# Substitutions in a nanobody against a bacterial DUF2442 protein

The target was a bacterial DUF2442 domain-containing protein.

Target sequence: MIPKVIEIKPLEGYRLWLRFHDGTSGTVDLSAELWGPMFEPLKDKNLFAQATIDPELETVTWPNGADLAPEFLYQQTVQS

Starting nanobody, numbered sequentially along the chain: EVQLVESGGGLVQAGGSLRLSCVASGIIIDLNRMAWYRQPPGNERDWVATIRGGRIHYADSVKGRFTVSRDNAKNTLYLQMNSLEPEDTATYYCWDKRNQIWGQGTLVTVSS

The two are predicted to dock like this:
Amino acid sequence: MIPKVIEIKPLEGYRLWLRFHDGTSGTVDLSAELWGPMFEPLKDKNLFAQATIDPELETVTWPNGADLAPEFLYQQTVQS
Amino acid sequence: EVQLVESGGGLVQAGGSLRLSCVASGIIIDLNRMAWYRQPPGNERDWVATIRGGRIHYADSVKGRFTVSRDNAKNTLYLQMNSLEPEDTATYYCWDKRNQIWGQGTLVTVSS
Repeated sequence: MIPKVIEIKPLEGYRLWLRFHDGTSGTVDLSAELWGPMFEPLKDKNLFAQATIDPELETVTWPNGADLAPEFLYQQTVQS
Repeated sequence: EVQLVESGGGLVQAGGSLRLSCVASGIIIDLNRMAWYRQPPGNERDWVATIRGGRIHYADSVKGRFTVSRDNAKNTLYLQMNSLEPEDTATYYCWDKRNQIWGQGTLVTVSS
């Protein structure tokens, strides 16, 4: 079972509210993920807030090409 | 033919190490959009690690013990497993997200 992100709501404080195909939903805090060449630019709150769902990848992506493993996002959601 | 083939499984004592390989043939794959899963005997398939967006994410149960790597020239994905524990006993599968293809699996048995 590979989780699919079906809904996203960017929140303040480098957080996203997400819903998955199985009805699981919750808030993930991505502040600890904003390191390295691809993710450090997302510290710009305006860019971070432009998170969307890529329809092919069925996970969170940003305009600079960053994306995250849907399994990682799912793990973070169920732990919250 | 289009396929993913895992290899490198076997019997190992607790505390030991194994390296699994996943070889893709017959297709062009993006080794940056791959994952490892495992299925313990009598249980559901569990997530192990995923490569996406230039980053590798690990399940908490394997973080620090398992490492994913790639050899683009050989079209091969690797899983290095260290400090193996009996609960790591499972059939290990690689997964190609783009083509939605599973490999056949390779069995890892960790004895105490």

All structures and changes in binding described here were predicted by computer, and none was measured experimentally.

Trial 1. Changing R to N at position 33, in the nanobody's CDR1, weakened predicted binding. R33 had rested against target L57 and formed a salt bridge with target D67, whereas the variant could not be placed reliably on the target. Asparagine is short and neutral, so it probably replaced neither contact.

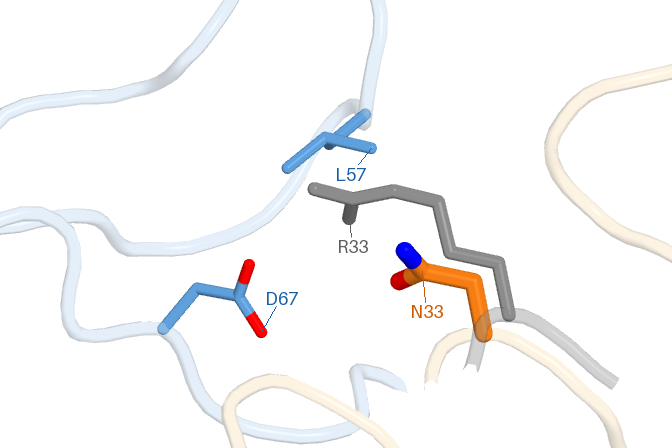
R to N at position 33 near target L57 and D67, with the old side chain in gray, the new one in orange and target residues in blue. Only one of the repeated predictions is pictured each time, with dashes for its possible hydrogen bonds; a bond that most other predictions lack is treated as absent in the text.

Trial 2. The substitution of Y to E at position 58, in CDR2, was predicted to be damaging. Y58 had only grazed target Q75, and the variant's binding mode was uncertain. So faint a contact does not explain the loss.

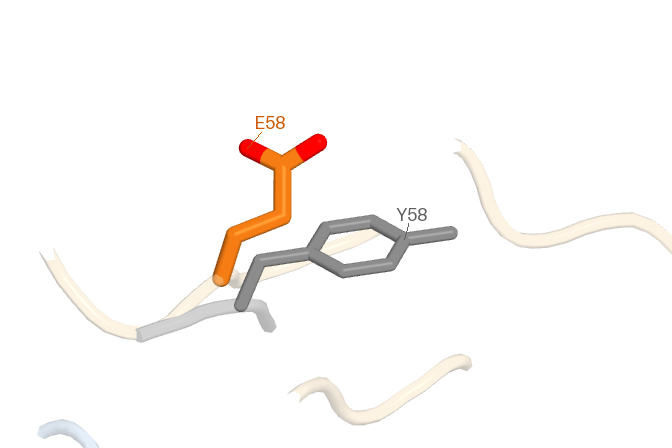
Y to E at position 58, with no target residue near enough to be drawn.

Trial 3. With W to I at position 95, in CDR3, predicted binding was stronger, and this became the best design so far. W95 had leaned on target I2, while I95 made no consistent contact. Instead, binder K97 now met I2 and formed a salt bridge with target E71, although binder R33 and T50 lost packing against target L57 and E71, respectively. The smaller side chain may have helped indirectly, by letting K97 approach.

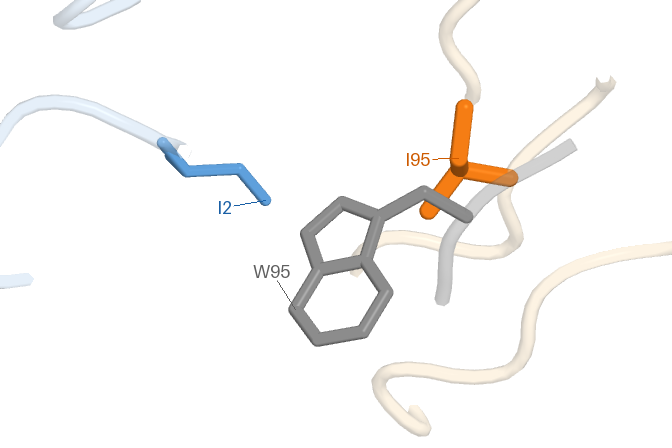
W to I at position 95, shown with target I2.

Trial 4. Four substitutions came together: R to E at position 33, T to V at 50, R to N at 52 and R to Y at 55. Predicted binding was much weaker, with no dependable model of the complex. In CDR2, T50 had hydrogen-bonded to target E71, while R52 and R55 had formed salt bridges with target D67 and E33. Removing three arginines and adding a glutamate plausibly suited this acidic surface poorly, but no single change could be blamed.

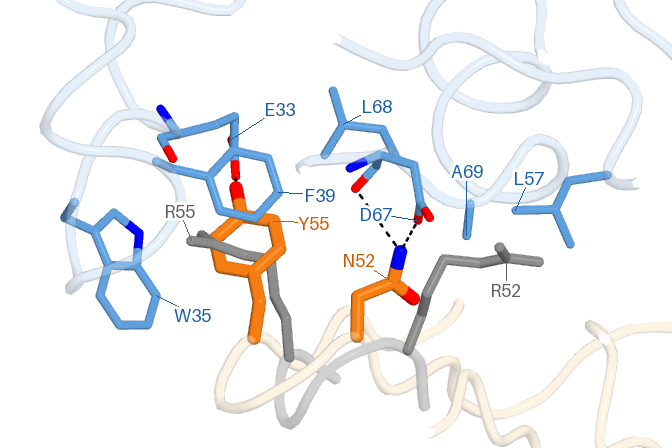
R to N at position 52 and R to Y at 55, among target residues including E33, W35, F39 and D67.

Trial 5. Pairing R to F at position 33 with K to H at 97 was predicted to be highly advantageous, and both were carried forward. R33 had by now only brushed target L57 and D67, but F33 lay against L57 and the stretch from D67 to P70. This partly nonpolar patch seemed well suited to a flat hydrophobic ring. H97 kept the contact with target I2, added P70 and exchanged the salt bridge to E71 for a hydrogen bond. Binder R98 gained a salt bridge with target E56, while binder R52 lost contact with L68 and A69. The gain belonged to the pair.

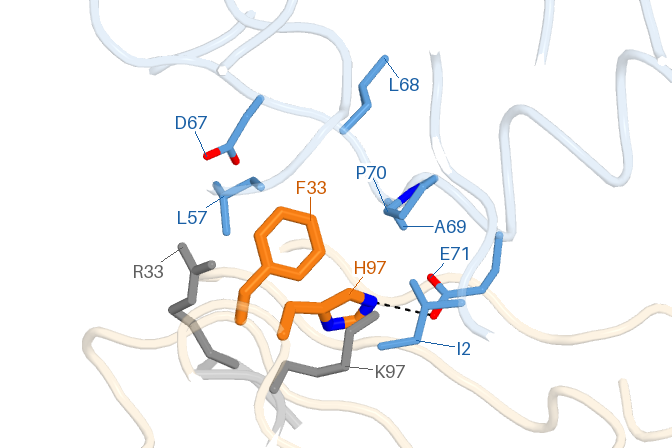
R to F at position 33 and K to H at 97, with target I2, L57 and D67 through E71.

Trial 6. The next variant combined F to Y at position 33, R to Y at 55, Y to H at 58 and I to R at 95. Predicted binding fell sharply, and its placement was unreliable. R55 had been well connected, with a salt bridge to target E33, hydrogen bonds to the backbone of E33 and W35, and packing against W35 and F39. Tyrosine could not supply its charge. The variant also added a hydroxyl to the ring at 33 and a charge near target I2, so several causes were possible.

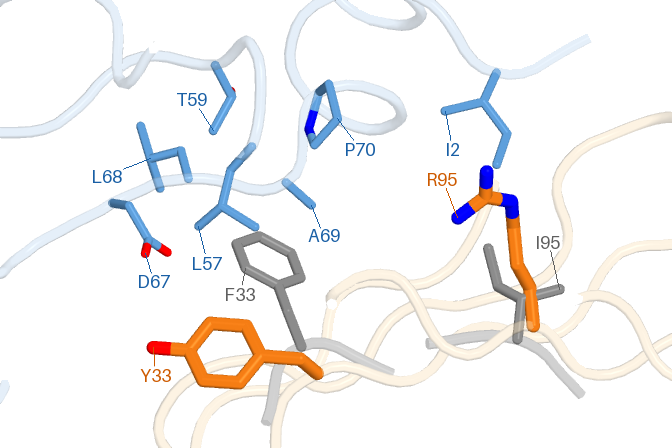
F to Y at position 33 and I to R at 95, with target residues including I2, L57 and D67 through P70.

Trial 7. Reverting I to W at position 95 was predicted to be severely damaging. I95 had only skimmed target I2, and the tryptophan variant yielded no trustworthy arrangement. The result agreed in direction with trial 3: in these surroundings, the bulkier side chain seemed harder to accommodate.

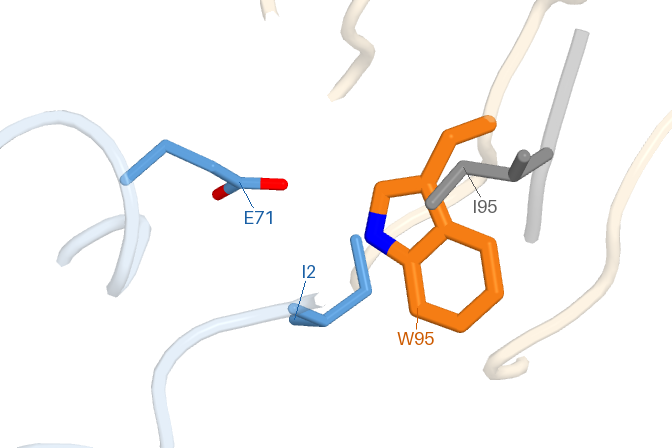
I to W at position 95, beside target I2 and E71.

Trial 8. Making F to E at position 33 along with T to N at 50 left predicted binding far weaker and the binding mode unresolved. F33 had covered target L57 and D67 through P70, while T50 had touched A69 and hydrogen-bonded to E71. A carboxylate near D67 could have been repelled, and asparagine may not have matched the threonine's geometry, but the two effects were not separated.

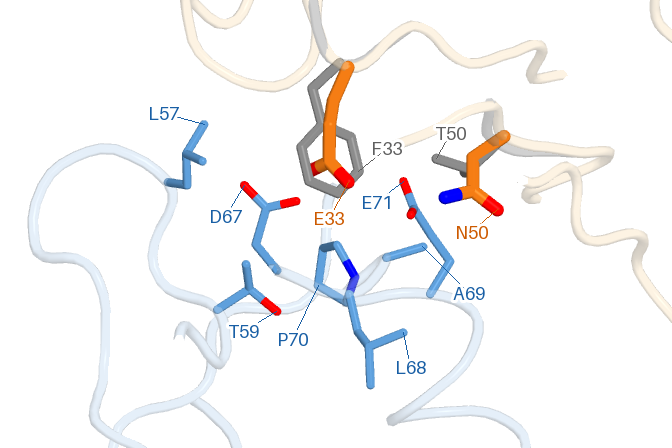
F to E at position 33 and T to N at 50, laid onto the earlier design's pose, near target L57, T59 and D67 through E71.

Trial 9. This trial made F to Y at position 33, R to Q at 55, H to V at 57 and N to S at 99. The set was predicted to be very damaging and gave no reliable complex. Binder H57, in CDR2, had hydrogen-bonded to target E33 and rested on F72, while N99, in CDR3, had no lasting contact. Losing both the charge at 55 and the hydrogen-bonding ring at 57 may have released target E33, although the tyrosine could also have contributed.

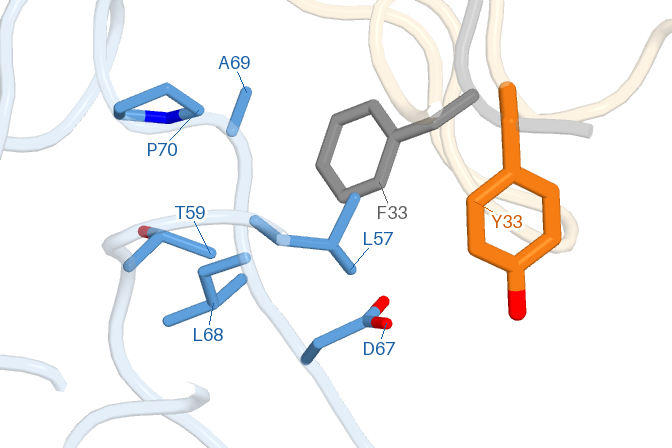
F to Y at position 33, laid onto the earlier design's pose, with target L57, T59 and D67 through P70.

Trial 10. With I to V at position 29, in CDR1, and I to W at 95, predicted binding was much weaker. Neither residue at 29 engaged the target consistently. W95 settled against target I2, and binder T50 and H97 gained packing against E71, but binder F33 lost D67, L68 and A69. The tryptophan's contact may therefore have come at the expense of the phenylalanine's.

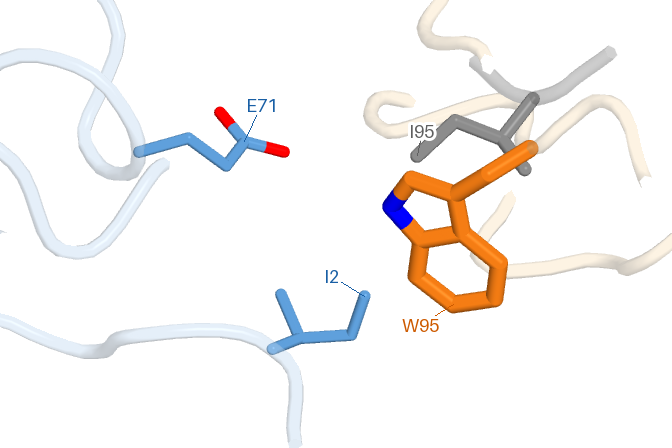
I to W at position 95, with target I2 and E71 alongside.

Trial 11. The substitutions were I to V at position 29, R to T at 52, G to D at 54 and I to W at 95. Predicted binding was stronger, and all four entered the best design so far. T52 gave up the arginine's salt bridge with target D67 and sat against A69. W95 met target I2, while V29 and D54 had no persistent contacts. Binder F33 gained target T59 and lost L68, binder H97 left I2, and binder R98 lost its salt bridge with E56. Only the two CDR2 changes distinguished this variant from trial 10, so one or both made the difference. A shorter residue at 52 may have allowed a fit with room for both F33 and W95.

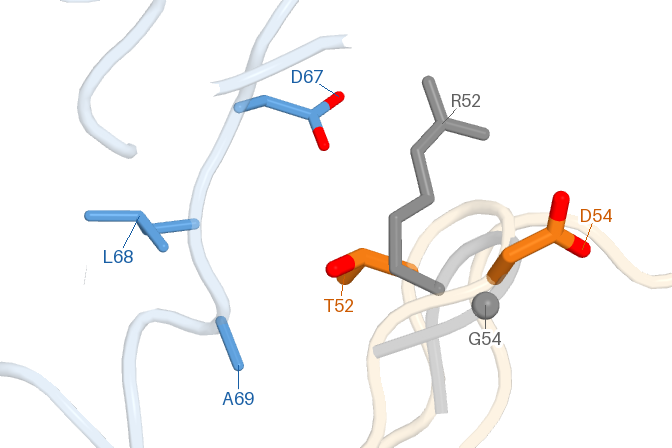
R to T at position 52 and G to D at 54, near target D67, L68 and A69.

Trial 12. Two CDR3 substitutions, W to F at position 95 and R to V at 98, greatly weakened predicted binding. W95 had contacted target I2 and R98 had lain against target L57, but the variant could not be positioned with confidence. Both replacements were smaller and may have fallen short of these hydrophobic partners.

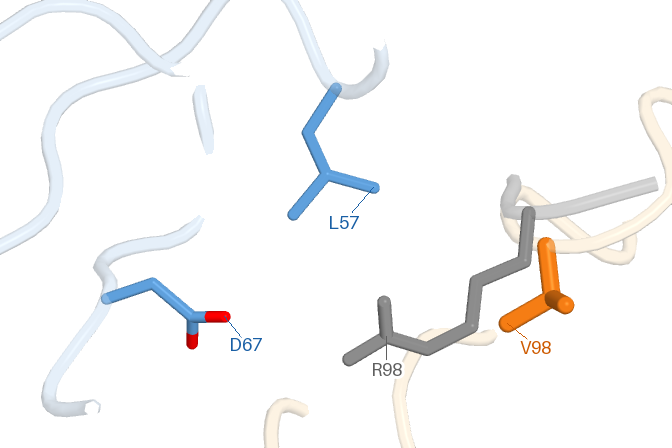
R to V at position 98, laid onto the earlier design's pose, near target L57 and D67.

Trial 13. Combining R to N at position 55, H to D at 57, W to Y at 95 and R to N at 98 was predicted to be heavily damaging. The modelled complex was too uncertain to read. The old residues had engaged target E33, W35, F39, F72, I2 and L57. One plausible cause was the area around target E33, which lost a positive partner and would have faced an aspartate instead of a histidine.

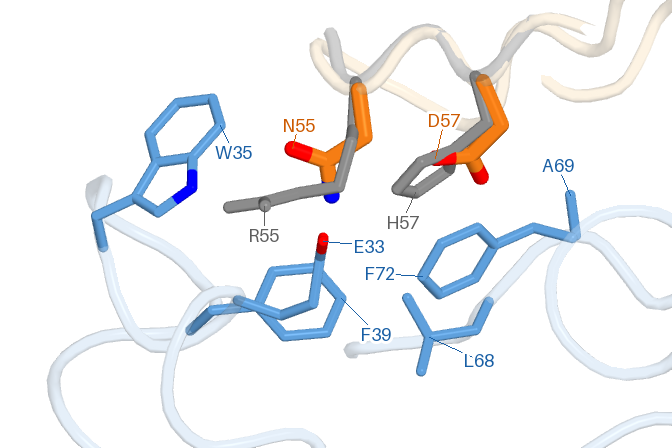
R to N at position 55 and H to D at 57, laid onto the earlier design's pose, with target residues including E33, W35, F39 and F72.

Trial 14. Predicted binding was weaker after H to Y at position 97. H97 had lain against target L57 and hydrogen-bonded to its backbone. Y97 instead contacted P70 and E71, hydrogen-bonding to the latter, and framework residue W47 lost its contact with target Q75. The larger ring found new partners, but they apparently did not repay what was lost.

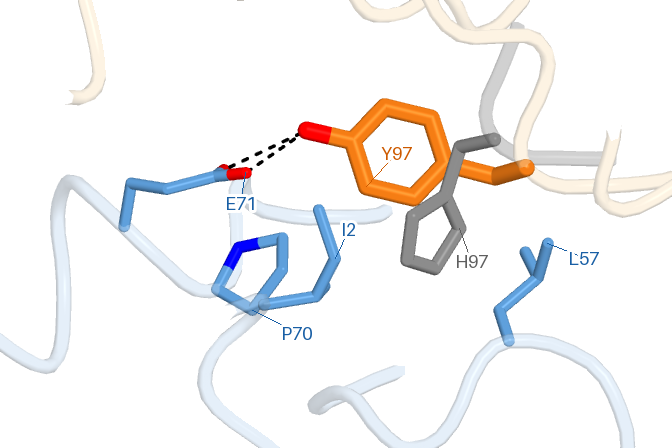
H to Y at position 97, with target I2, L57, P70 and E71.

Trial 15. Joining T to P at position 52 with H to Q at 57 was predicted to be damaging. P52 extended its contacts from target A69 to D67 and L68, and the backbone of binder G53 hydrogen-bonded to D67. Q57 stayed against target F72, but its hydrogen bond went to the backbone of A69 rather than to E33. Binder F33 also lost target P70. The new CDR2 contacts seemed to be a poor exchange, though either substitution could have been responsible.

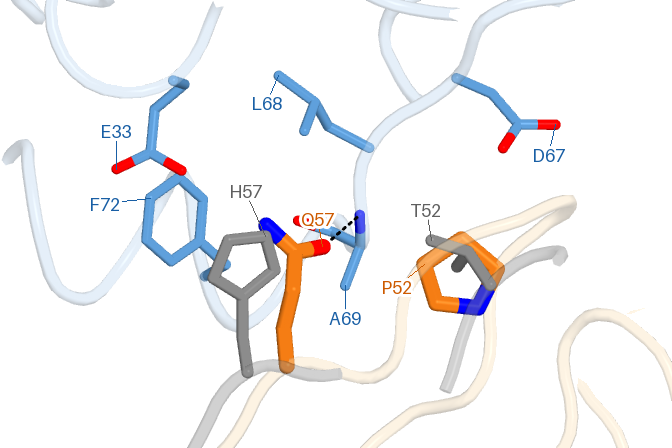
T to P at position 52 and H to Q at 57, with target E33, D67 through A69, and F72.

Trial 16. A to R at position 35, in CDR1, together with R to K at 98, made predicted binding far weaker and left no credible placement. A35 had sat just within reach of target E71, and R98 had rested on target L57. Despite its complementary charge, an arginine at 35 may have been too large for the space, although the lysine's effect was not isolated.

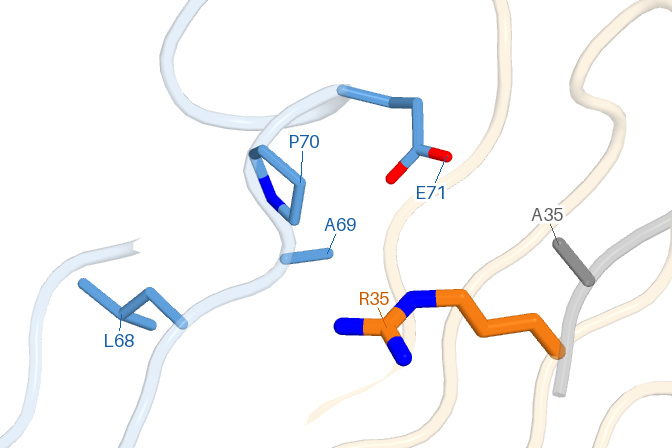
A to R at position 35, near target L68 through E71.

Trial 17. On its own, F to Q at position 33 weakened predicted binding. F33 had pressed against target L57, T59, A69 and P70, whereas Q33 touched this patch only lightly. Binder T52 traded its A69 contact for a hydrogen bond to D67, and binder R98 regained the salt bridge with E56. These polar gains did not appear to compensate, suggesting that the ring's close packing mattered.

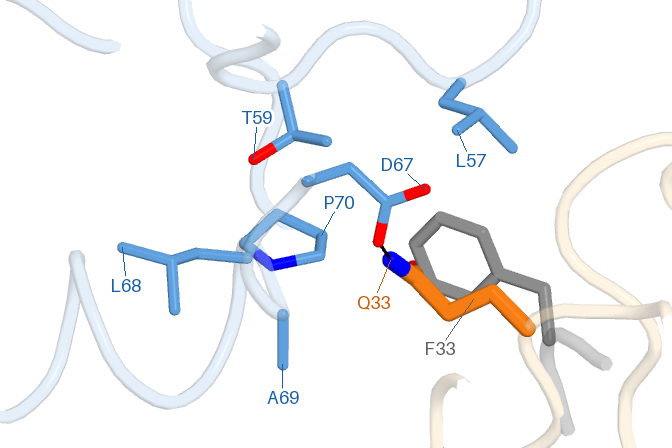
F to Q at position 33, with target L57, T59 and D67 through P70.

Trial 18. The substitution of T to V at position 52 was predicted to be tolerated, with little change, and threonine was kept. T52 had rested against target A69, while V52 rested against D67. The two side chains are similar in size and branching, so the threonine's hydroxyl appeared dispensable.

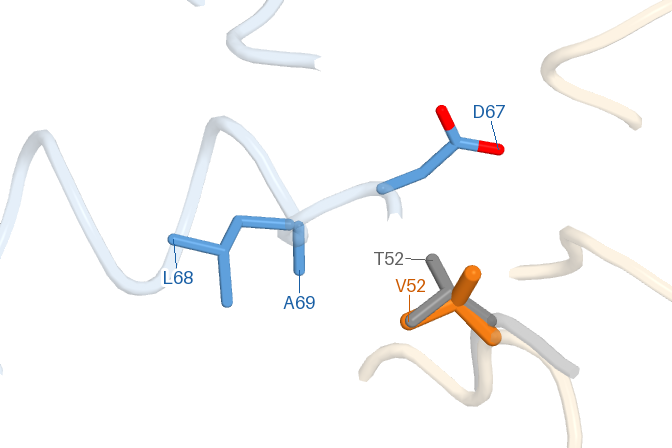
T to V at position 52, beside target D67, L68 and A69.

Trial 19. With R to K at position 55, predicted binding stayed about the same, and arginine was retained. K55 preserved the salt bridge and backbone hydrogen bond to target E33, along with the packing against W35 and F39, but lacked the hydrogen bond to the W35 backbone. A long, positively charged side chain seemed to be enough.

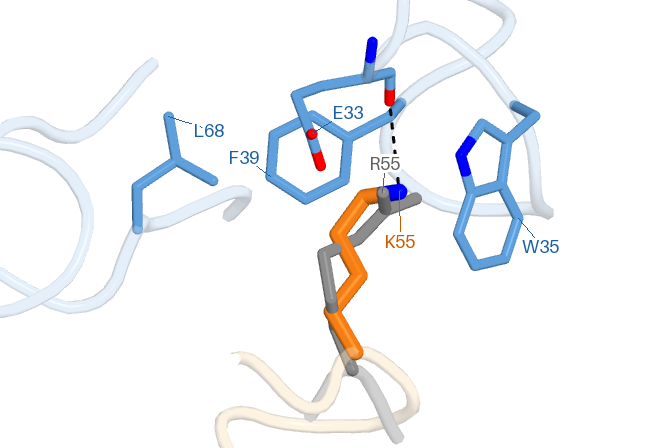
R to K at position 55, with target E33, W35, F39 and L68.

The best design overall came from trial 11. It had a confidently modelled interface and much stronger predicted binding than the starting nanobody. It carried I to V at position 29, R to F at 33, R to T at 52, G to D at 54 and K to H at 97, with position 95 back at its original tryptophan.

Final sequence: EVQLVESGGGLVQAGGSLRLSCVASGIIVDLNFMAWYRQPPGNERDWVATITGDRIHYADSVKGRFTVSRDNAKNTLYLQMNSLEPEDTATYYCWDHRNQIWGQGTLVTVSS

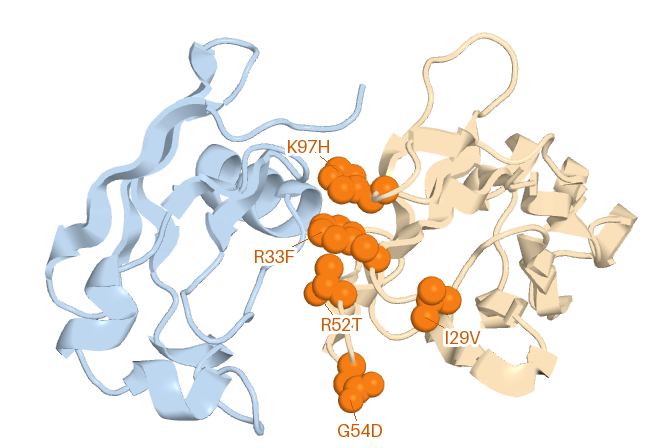
The whole final complex, with the target in pale blue, the nanobody in pale orange and side chains that differ from the start as orange spheres.

The predictions favored a hydrophobic ring at binder position 33, where phenylalanine covered target L57, T59, A69 and P70. At 55 they favored arginine or lysine, long enough to lie against target W35 and F39 while pairing with E33. Position 52 accepted a small branched residue, threonine or valine. Histidine was preferred to tyrosine at 97, against target L57, and was retained at 57, where it linked target E33 and F72. Tryptophan at 95 met target I2, but was favored only in the design that also carried T52 and D54.

The rest of the modelled interface rested on binder T50, which hydrogen-bonded to target E71, binder R98 against target L57, and several framework residues that were never varied. Among these, Y37 and W102 met target I2, Y37 also hydrogen-bonded to E71, W47 lay against E71, F72 and Q75, and D60 hydrogen-bonded to Q75 and Q79.

The predictions argued against asparagine or glutamine at binder position 33 and glutamate at 58. Less directly, because these changes came only in combinations, they also disfavored tyrosine or glutamate at 33, a neutral residue at 55, an acid at 57 and a bulky residue at 35. Overall, they favored close packing on the target's L57, A69 and P70 patch, with a positive charge kept beside its E33.